The target is a CENP-V/GFA domain-containing protein from Oomycota.

Target sequence: MDKTVVSHSGACHCKRVKFEFDAEGDLVAFDCNCSICAMKRNIHTIVPKTAFRLLEGEDVLTTYTFNTHIAKHKFCSVCGVATRFIARINPEAVGITIACIAPGTLNNVVVQTYDGRNLLSTVS

Starting nanobody, numbered sequentially along the chain: QVQLQESGGGLVQPGGSLRLSCAASGTDFKIYVMGWYRQAPGKERELVASIFGRSYEVYAESVEGRFTISRDNVKNTLYLQMNSLKPEDTAMYYCRDFYTGSWGQGTQVTVSS

The two are predicted to dock like this:
């Protein structure tokens, strides 16, 4: 059975932050109900950090942390769009905001809800 | 809370095979982002294999071609098929859910002549 991994591209709204990542065209995404994810509407997919590449915009990225200050949420300082986060519990993985992914490589996105308010969360 | 339980470890001769299982329970969700780690005595825990999404698999260079990660979402179980085992594969093997960060208790694999 052939595995089909493609290079997805994405950006913030103003396009100053640009990135790529390797994953299937059929993505699994997580809709976490913890406060930061709910407020940001942070539906995200999780990939190994070695599959992710920041292409442009390091100079305009701001890192937001809170509580334990371990999880790192990255957003564009110009347009405010959050493009990714680095998980507290699994620093080998990166969460990528689905809405920032260019649609040309996406076949399907399956969203799985997650009760992060009542469970340990990788995003805080 | 996710509970993870590994099984399938044991003693095997070099060149042998083992299949590890990791049963997930606790919260009602499908497993999509998981991996196997190992820790040899005196060494740090290292990622051996991971699965992301439906079938995106990543392997450490030292095990590529010999180990295969897979999962059964009906049984909520992650597997690691280990073939052509070498003495340097001797370690405690742990499964981990990458979304919650939960670890299992581990299962010992010993490869000796």
């Amino acid at each position: 059975m052939d595995k089909t991994v493609v290079s997805h591209s994405g950006a913030c709204h103003c396009k100053r932050v640009k990135f790529e990542f390797d994953a299937e065209g059929d993505l699994v995404a997580f809709d976490c109900n913890c406060s930061i994810c709910a407020m940001k509407r942070n539906i995200h997919t999780i990939v190994p950090k070695t599959a992710f590449r920041l292409l442009e915009g390091e100079d305009v990225l701001t890192t937001y942390t809170f509580n334990t200050h371990i999880a790192k949420h990255k957003f564009c300082s110009v347009c405010g769009v959050a493009t990714r986060f680095i998980a507290r519990i699994n620093p080998e993985a990166v969460g990528i905001t689905i809405a920032c992914i260019a649609p040309g490589t996406l076949n399907n996105v399956v969203v799985q809800t997650y009760d992060g308010r009542n469970l340990l969360s990788t995003v805080s | 809370q996710v509970q993870l339980q590994e099984s399938g470890g044991g003693l095997v001769q070099p060149g042998g095979s083992l299949r590890l299982s990791c049963a997930a329970s606790g919260t009602d969700f499908k497993i999509y982002v998981m991996g196997w780690y190992r820790q040899a005595p005196g060494k740090e825990r290292e990622l051996v294999a991971s699965i992301f999404g439906r079938s995106y698999e990543v392997y450490a260079e030292s095990v590529e071609g010999r180990f295969t990660i897979s999962r059964d979402n009906v049984k909520n179980t992650l597997y690691l098929q280990m073939n052509s085992l070498k003495p340097e594969d001797t370690a405690m093997y742990y499964c981990r859910d990458f979304y919650t960060g939960s670890w299992g208790q581990g299962t010992q694999v010993t490869v000796s002549s």

All structures and binding effects here are computed predictions, not measurements.

## Design 1: position 98

The first substitution is isoleucine in place of the binder's Phe98, a CDR3 residue resting against the target's Asn90. Predicted affinity improves over the starting design, so this becomes the running best. Ile98 still meets Asn90, while the binder's Arg96 loses its packing against target Ile89. A compact side chain may suit this loop better than a ring, though the contacts don't show why.

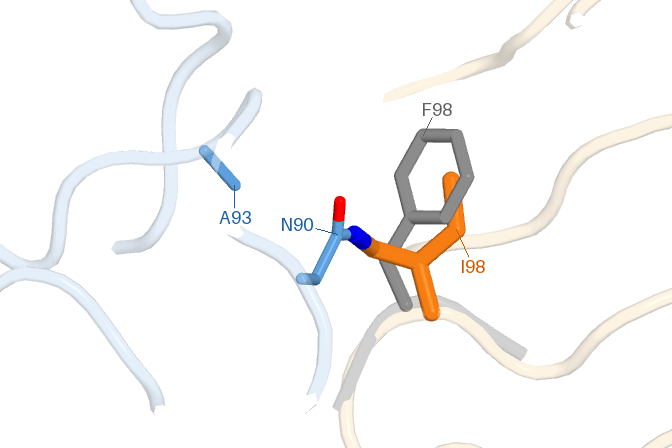
Isoleucine (new, orange) in place of binder Phe98 (old, gray), with target Asn90 and Ala93 in blue. In every panel, a dashed line is a polar contact in that particular model; the discussion ignores those that don't recur across predictions.

## Design 2: position 99

The binder's Tyr99, in CDR3, lies against target Phe30, Ile46 and Tyr114 and hydrogen-bonds to His44. Consider asparagine in its place, which is predicted to bind far worse than the running best. Asn99 keeps Phe30 and makes a backbone hydrogen bond with Tyr114, but loses Ile46 and His44. It is probably too short to cover the hydrophobic surface and reach the histidine.

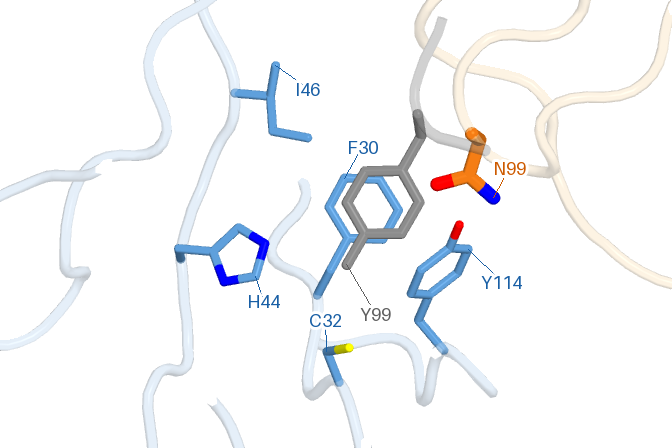
Asparagine in place of Tyr99, with target Phe30, His44, Ile46 and Tyr114.

## Design 3: position 99

Next comes phenylalanine in place of the binder's Tyr99, keeping the ring that meets target Phe30, Ile46 and Tyr114 but removing the hydroxyl. Under this substitution, the modelled interface becomes far weaker, and the nanobody cannot be placed reliably. Since only the hydroxyl is missing, its hydrogen bond to target His44 looks important.

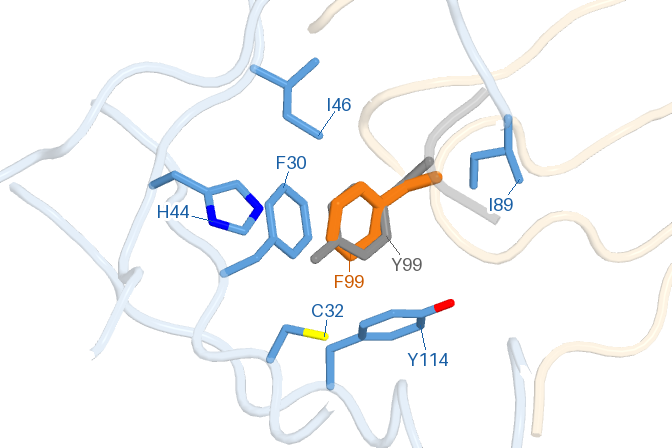
Phenylalanine in place of Tyr99, with target Phe30, His44, Ile46 and Tyr114.

## Design 4: positions 52 and 98

This design has tryptophan in place of the binder's Phe52, which covers target Ile46, Val47 and Pro48 from CDR2, and phenylalanine in place of Ile98, beside target Asn90. The pair is worth a look because it leaves predicted binding about level, and the running best stays. Trp52 adds target Ala93, Phe98 keeps Asn90, and binder Tyr32 loses target Gln112. Since Phe98 undoes an earlier gain, the two effects may cancel.

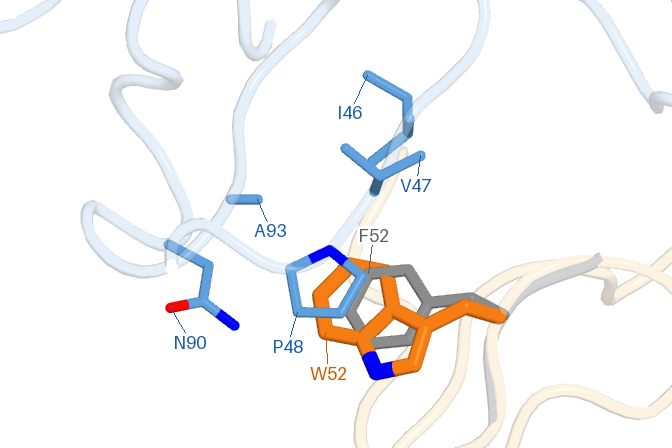
Tryptophan in place of Phe52, with target Ile46, Val47, Pro48 and Ala93.

## Design 5: positions 53 and 99

Here glutamine goes in place of the binder's Gly53, a CDR2 residue that only grazes target Glu24 and Val28, and lysine in place of Tyr99, the partner of target Phe30, His44, Ile46 and Tyr114. Predicted affinity declines from the running best.

Gln53 hydrogen-bonds to target Thr45 and the backbone of Val28 and Ile46, and Lys99 keeps all of the tyrosine's partners, including the bond to His44. Burying a charge among hydrophobic residues could be costly, but neither substitution can be blamed individually.

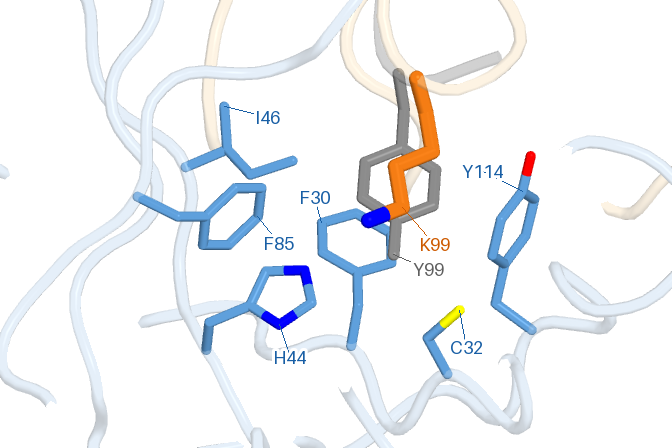
Lysine in place of Tyr99, with target Phe30, His44, Ile46 and Tyr114.

## Design 6: position 52

Consider leucine in place of the binder's Phe52, the ring over target Ile46, Val47 and Pro48. It worsens predicted binding sharply, leaving no dependable model of the complex. Leucine is hydrophobic too, so the likely shortfall is size and shape: a broad ring can span this patch and stack against the proline.

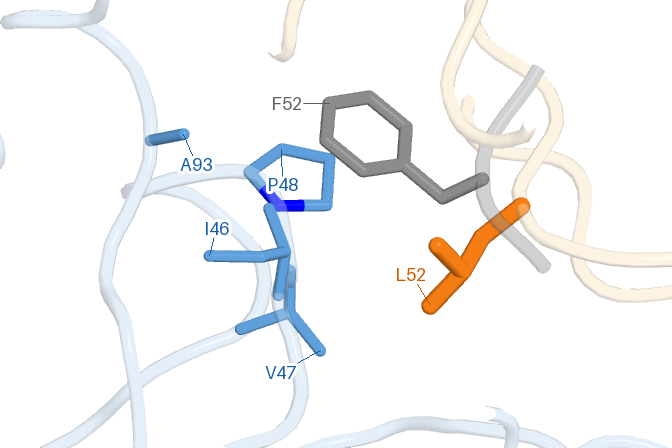
Leucine in place of Phe52, with target Ile46, Val47, Pro48 and Ala93.

## Design 7: position 52

Now asparagine goes in place of the binder's Phe52, facing the same target Ile46, Val47 and Pro48. With it, the interface is expected to become far weaker, and again no credible binding arrangement emerges. A small polar amide presumably offers these nonpolar side chains little, which fits a need for an aromatic ring.

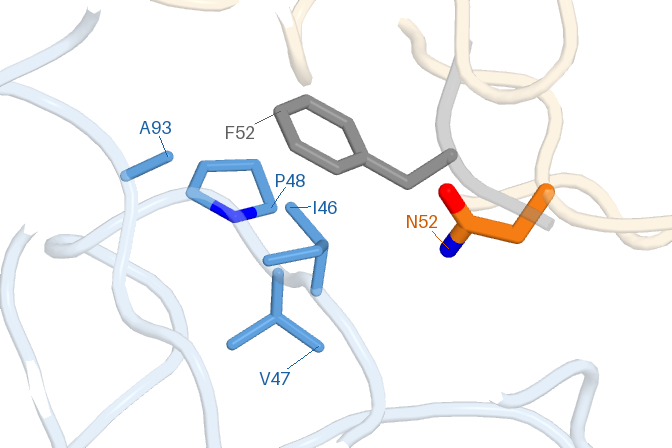
Asparagine in place of Phe52, with target Ile46, Val47, Pro48 and Ala93.

## Design 8: positions 30 and 98

This design puts aspartate in place of the binder's Lys30, which leans on target Gln112 from CDR1, and phenylalanine in place of Ile98, next to target Asn90. The combination is notable because it badly impairs predicted binding, and its position on the target is uncertain. Earlier designs accommodate Phe98, so suspicion falls on the shorter, oppositely charged Asp30, though it is not tested alone.

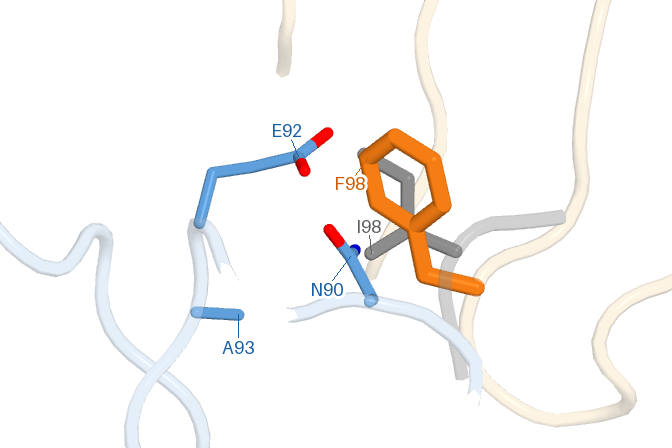
Phenylalanine in place of Ile98, laid onto the earlier design's pose, with target Asn90, Glu92 and Ala93.

## Design 9: position 32

The substitution is glutamine in place of the binder's Tyr32, a CDR1 residue touching target Val28 and Gln112. Predicted affinity shows no real departure from the running best, which stays. Gln32 holds on to Val28 and trades Gln112 for target Phe30, suggesting that a ring is optional here.

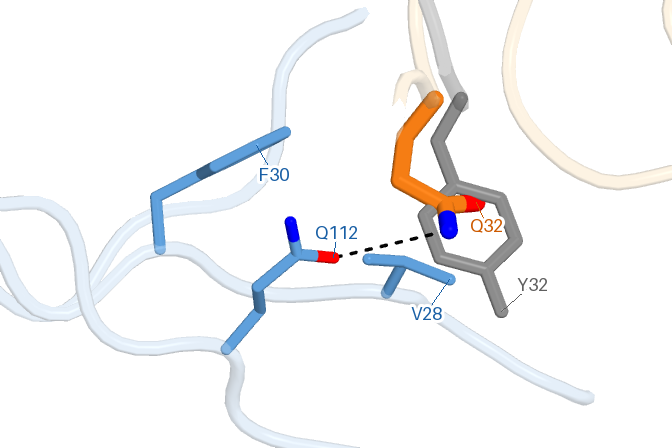
Glutamine in place of Tyr32, with target Val28, Phe30 and Gln112.

## Design 10: position 56

The binder's Tyr56, in CDR2, sits against target Val5, Pro48 and Ala51. Consider proline in its place, which is predicted to worsen binding. Pro56 reaches only Val5. Binder Ser55 also loses its hydrogen bonds to target Glu24, although binder Arg54 gains a salt bridge there. Lost hydrophobic coverage and a constrained backbone probably both contribute.

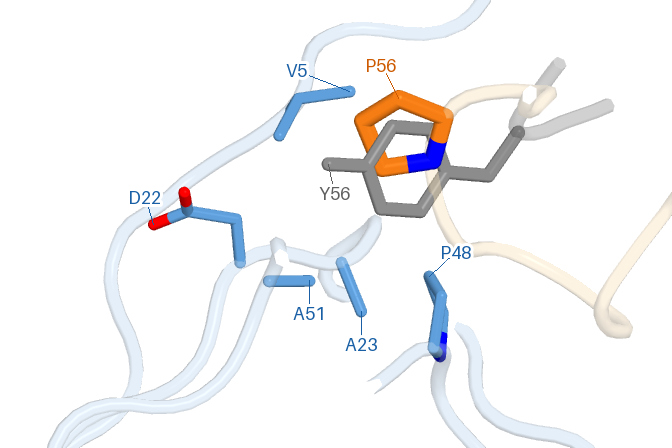
Proline in place of Tyr56, with target Val5, Pro48 and Ala51.

## Design 11: position 33

Isoleucine goes in place of the binder's Val33, which contacts target Phe30 and Ile46 from CDR1. Under this substitution, the modelled interface is neither stronger nor weaker, and valine stays. Ile33 meets the same two residues, so there seems to be room for an extra carbon but little to gain from it.

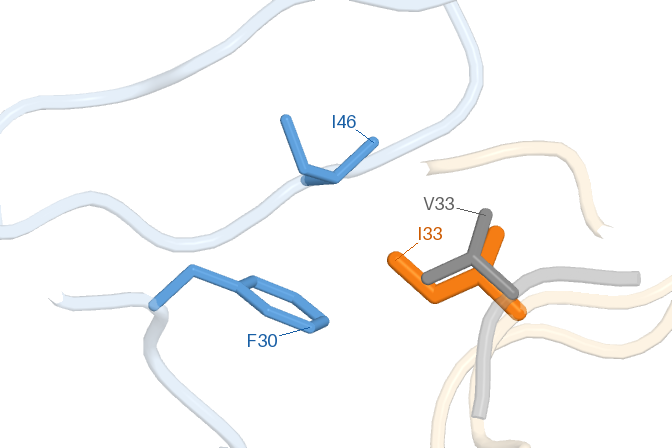
Isoleucine in place of Val33, with target Phe30 and Ile46.

## Design 12: position 52

This time tryptophan in place of the binder's Phe52, over target Ile46, Val47 and Pro48, comes on its own. It is worth a look because it improves predicted binding, and it joins Ile98 in the running best.

Trp52 keeps all three partners and extends to target Ala93, while binder Phe29 picks up target Gln112. The larger ring likely buries more hydrophobic surface. The result also supports the idea that Phe98 masks this gain in design 4.

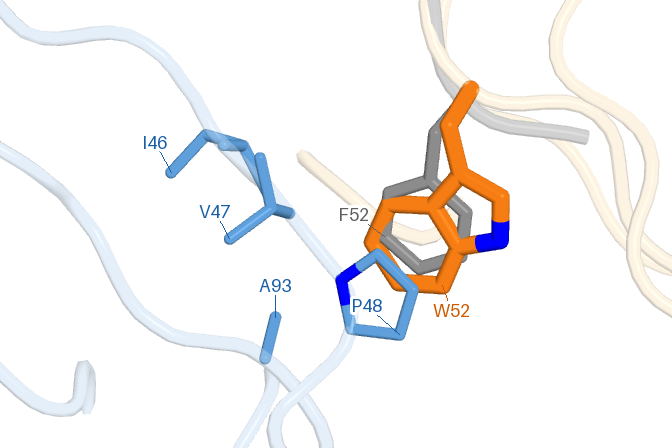
Tryptophan in place of Phe52, with target Ile46, Val47, Pro48 and Ala93.

## Design 13: position 55

Next is lysine in place of the binder's Ser55, a CDR2 residue with both side-chain and backbone hydrogen bonds to target Glu24. Predicted affinity stays level with the running best, so serine is kept. Lys55 retains only the backbone bond and forms no salt bridge. The serine hydroxyl appears dispensable, and a positive charge near the glutamate brings no automatic reward.

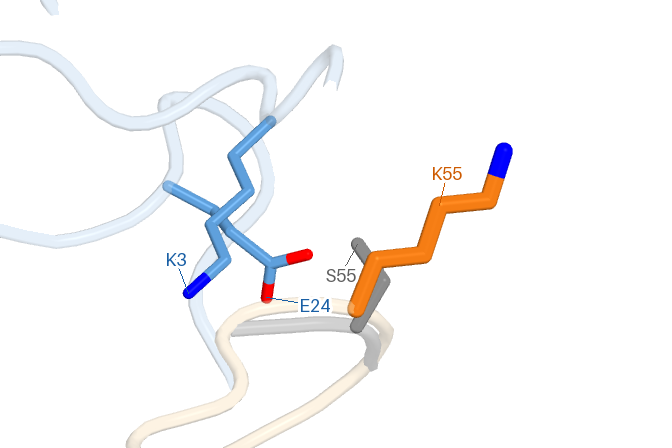
Lysine in place of Ser55, with target Lys3 and Glu24.

## Design 14: position 32

Consider lysine in place of the binder's Tyr32, the neighbor of target Val28 and Gln112. It leaves predicted binding essentially alone and is not carried forward. Lys32 merely brushes Gln112, and binder Val33 loses target Phe30 while binder Tyr99 gains packing against His44. As with glutamine, the tyrosine's own contacts seem to count for little.

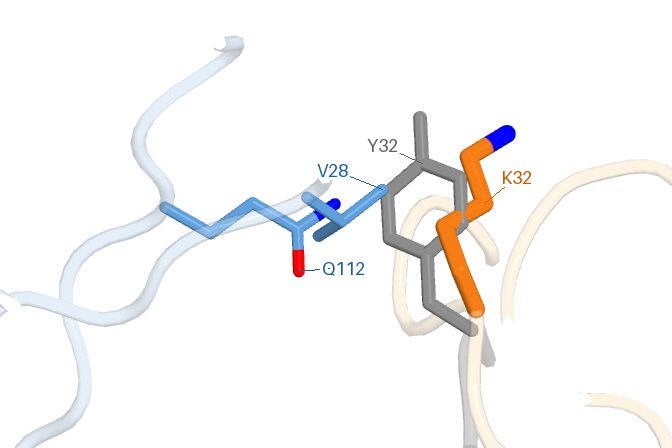
Lysine in place of Tyr32, with target Val28 and Gln112.

## Design 15: position 98

Leucine goes in place of the binder's Ile98, which in the running best makes a backbone hydrogen bond with target Asn90. The interface is expected to be about as strong as before, and isoleucine stays. Leu98 hardly reaches Asn90, and target Glu92 loses a hydrogen bond from binder Tyr37 and a salt bridge from binder Arg96. Those polar links apparently add little, and either aliphatic side chain serves.

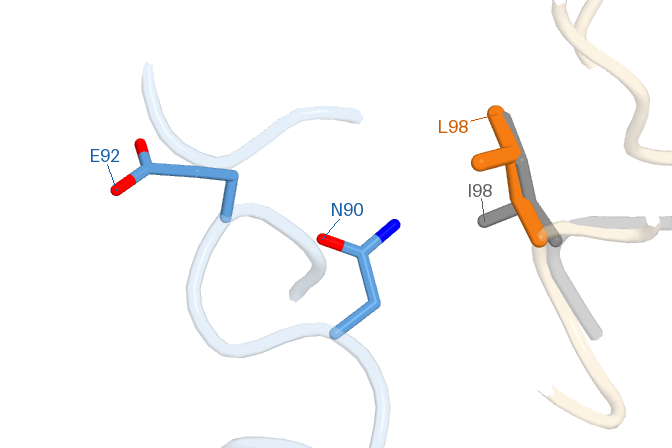
Leucine in place of Ile98, with target Asn90 and Glu92.

## Design 16: positions 29 and 53

This design has tyrosine in place of the binder's Phe29, which touches target Gln112 from CDR1, and asparagine in place of Gly53, in faint contact with target Glu24 and Val28. The pair deserves a look because it improves predicted binding, and both substitutions enter the running best.

Tyr29 adds target Tyr114. Asn53 hydrogen-bonds to target Glu24 and the backbone of Asp26 and Val28, and nestles against Leu27. A short amide suits exposed backbone because it can both donate and accept hydrogen bonds. The binder's links to target Glu92 disappear, and this design cannot divide the credit between the substitutions.

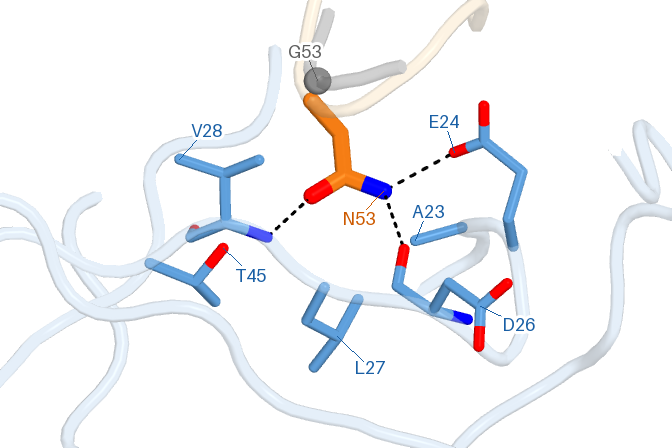
Asparagine in place of Gly53, with target Glu24, Asp26, Leu27 and Val28.

## Design 17: positions 32 and 53

Here asparagine goes in place of the binder's Tyr32, beside target Val28 and Gln112, and valine in place of Asn53, which bonds to target Glu24, Asp26 and Val28. Predicted affinity declines steeply from the running best.

Asn32 touches only target Phe30 and Val53 only Val28, while binder Tyr29 and Lys30 lose their hold on the target. Valine's side chain cannot hydrogen-bond, and position 32 tolerates other polar residues, so Val53 is the likelier cause, though Asn32 may contribute.

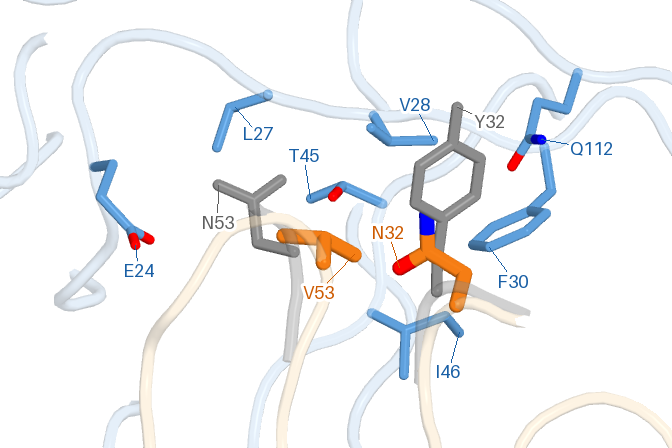
Valine in place of Asn53 and asparagine in place of Tyr32, with target Glu24, Leu27, Val28, Phe30 and Gln112.

## Design 18: position 98

Consider phenylalanine in place of the binder's Ile98, against target Asn90, now as a single change to the running best. It worsens predicted binding. Phe98 only skims target Asn90 and Thr122, and binder Val33 loses target Phe30. This agrees with design 1 and suggests that the ring sits less comfortably here than an aliphatic side chain.

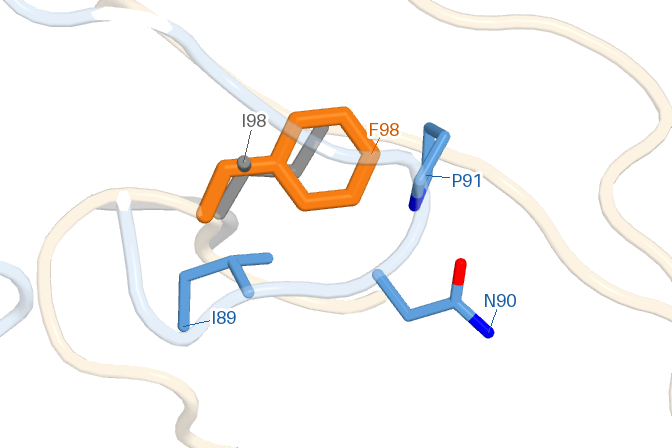
Phenylalanine in place of Ile98, with target Ile89, Asn90 and Pro91.

## Design 19: position 29

Glutamine goes in place of the binder's Tyr29, which lies along target Gln112 and Tyr114. Under this substitution, the modelled interface is neither stronger nor weaker, so tyrosine stays. Gln29 keeps Gln112 and exchanges Tyr114 for a hydrogen bond to the backbone of target Thr113. That tolerance hints, without proving it, that Asn53 supplies most of the gain in design 16.

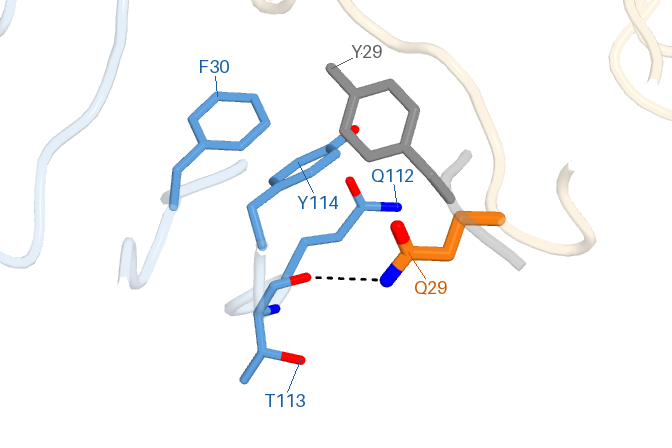
Glutamine in place of Tyr29, with target Gln112, Thr113 and Tyr114.

## The overall best design

Design 16 is the best overall, carrying Tyr29, Trp52, Asn53 and Ile98. It is predicted to bind far better than the starting nanobody, with a confidently modelled interface.

Final sequence: QVQLQESGGGLVQPGGSLRLSCAASGTDYKIYVMGWYRQAPGKERELVASIWNRSYEVYAESVEGRFTISRDNVKNTLYLQMNSLKPEDTAMYYCRDIYTGSWGQGTQVTVSS

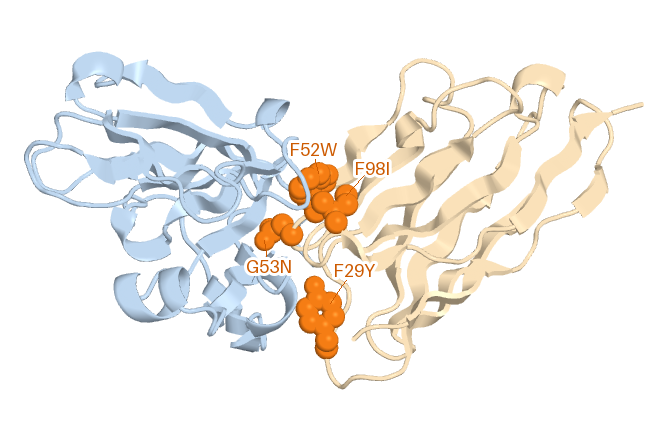
The final complex, with the target in pale blue, the binder in pale orange and the side chains that differ from the start as orange spheres.

## What this target wants

The predictions favor two aromatic anchors on the binder. Position 52 needs a broad ring over target Ile46, Val47 and Pro48, preferably tryptophan, which also reaches Ala93. Position 99 does best with tyrosine, whose ring meets target Phe30, Ile46 and Tyr114 while its hydroxyl bonds to His44.

Around them, the models favor a short amide at binder position 53, facing target Glu24 and the backbone of Asp26 and Val28. They also prefer tyrosine at 56 near target Val5, and isoleucine or leucine at 98 beside target Asn90. Position 33 takes valine or isoleucine, and positions 29, 32 and 55 accept the polar replacements tried there singly.

The predictions argue against leucine or asparagine at 52, phenylalanine or asparagine at 99, proline at 56 and phenylalanine at 98. Aspartate at 30, valine at 53 with asparagine at 32, and lysine at 99 with glutamine at 53 are also best avoided, though that evidence comes only from paired substitutions.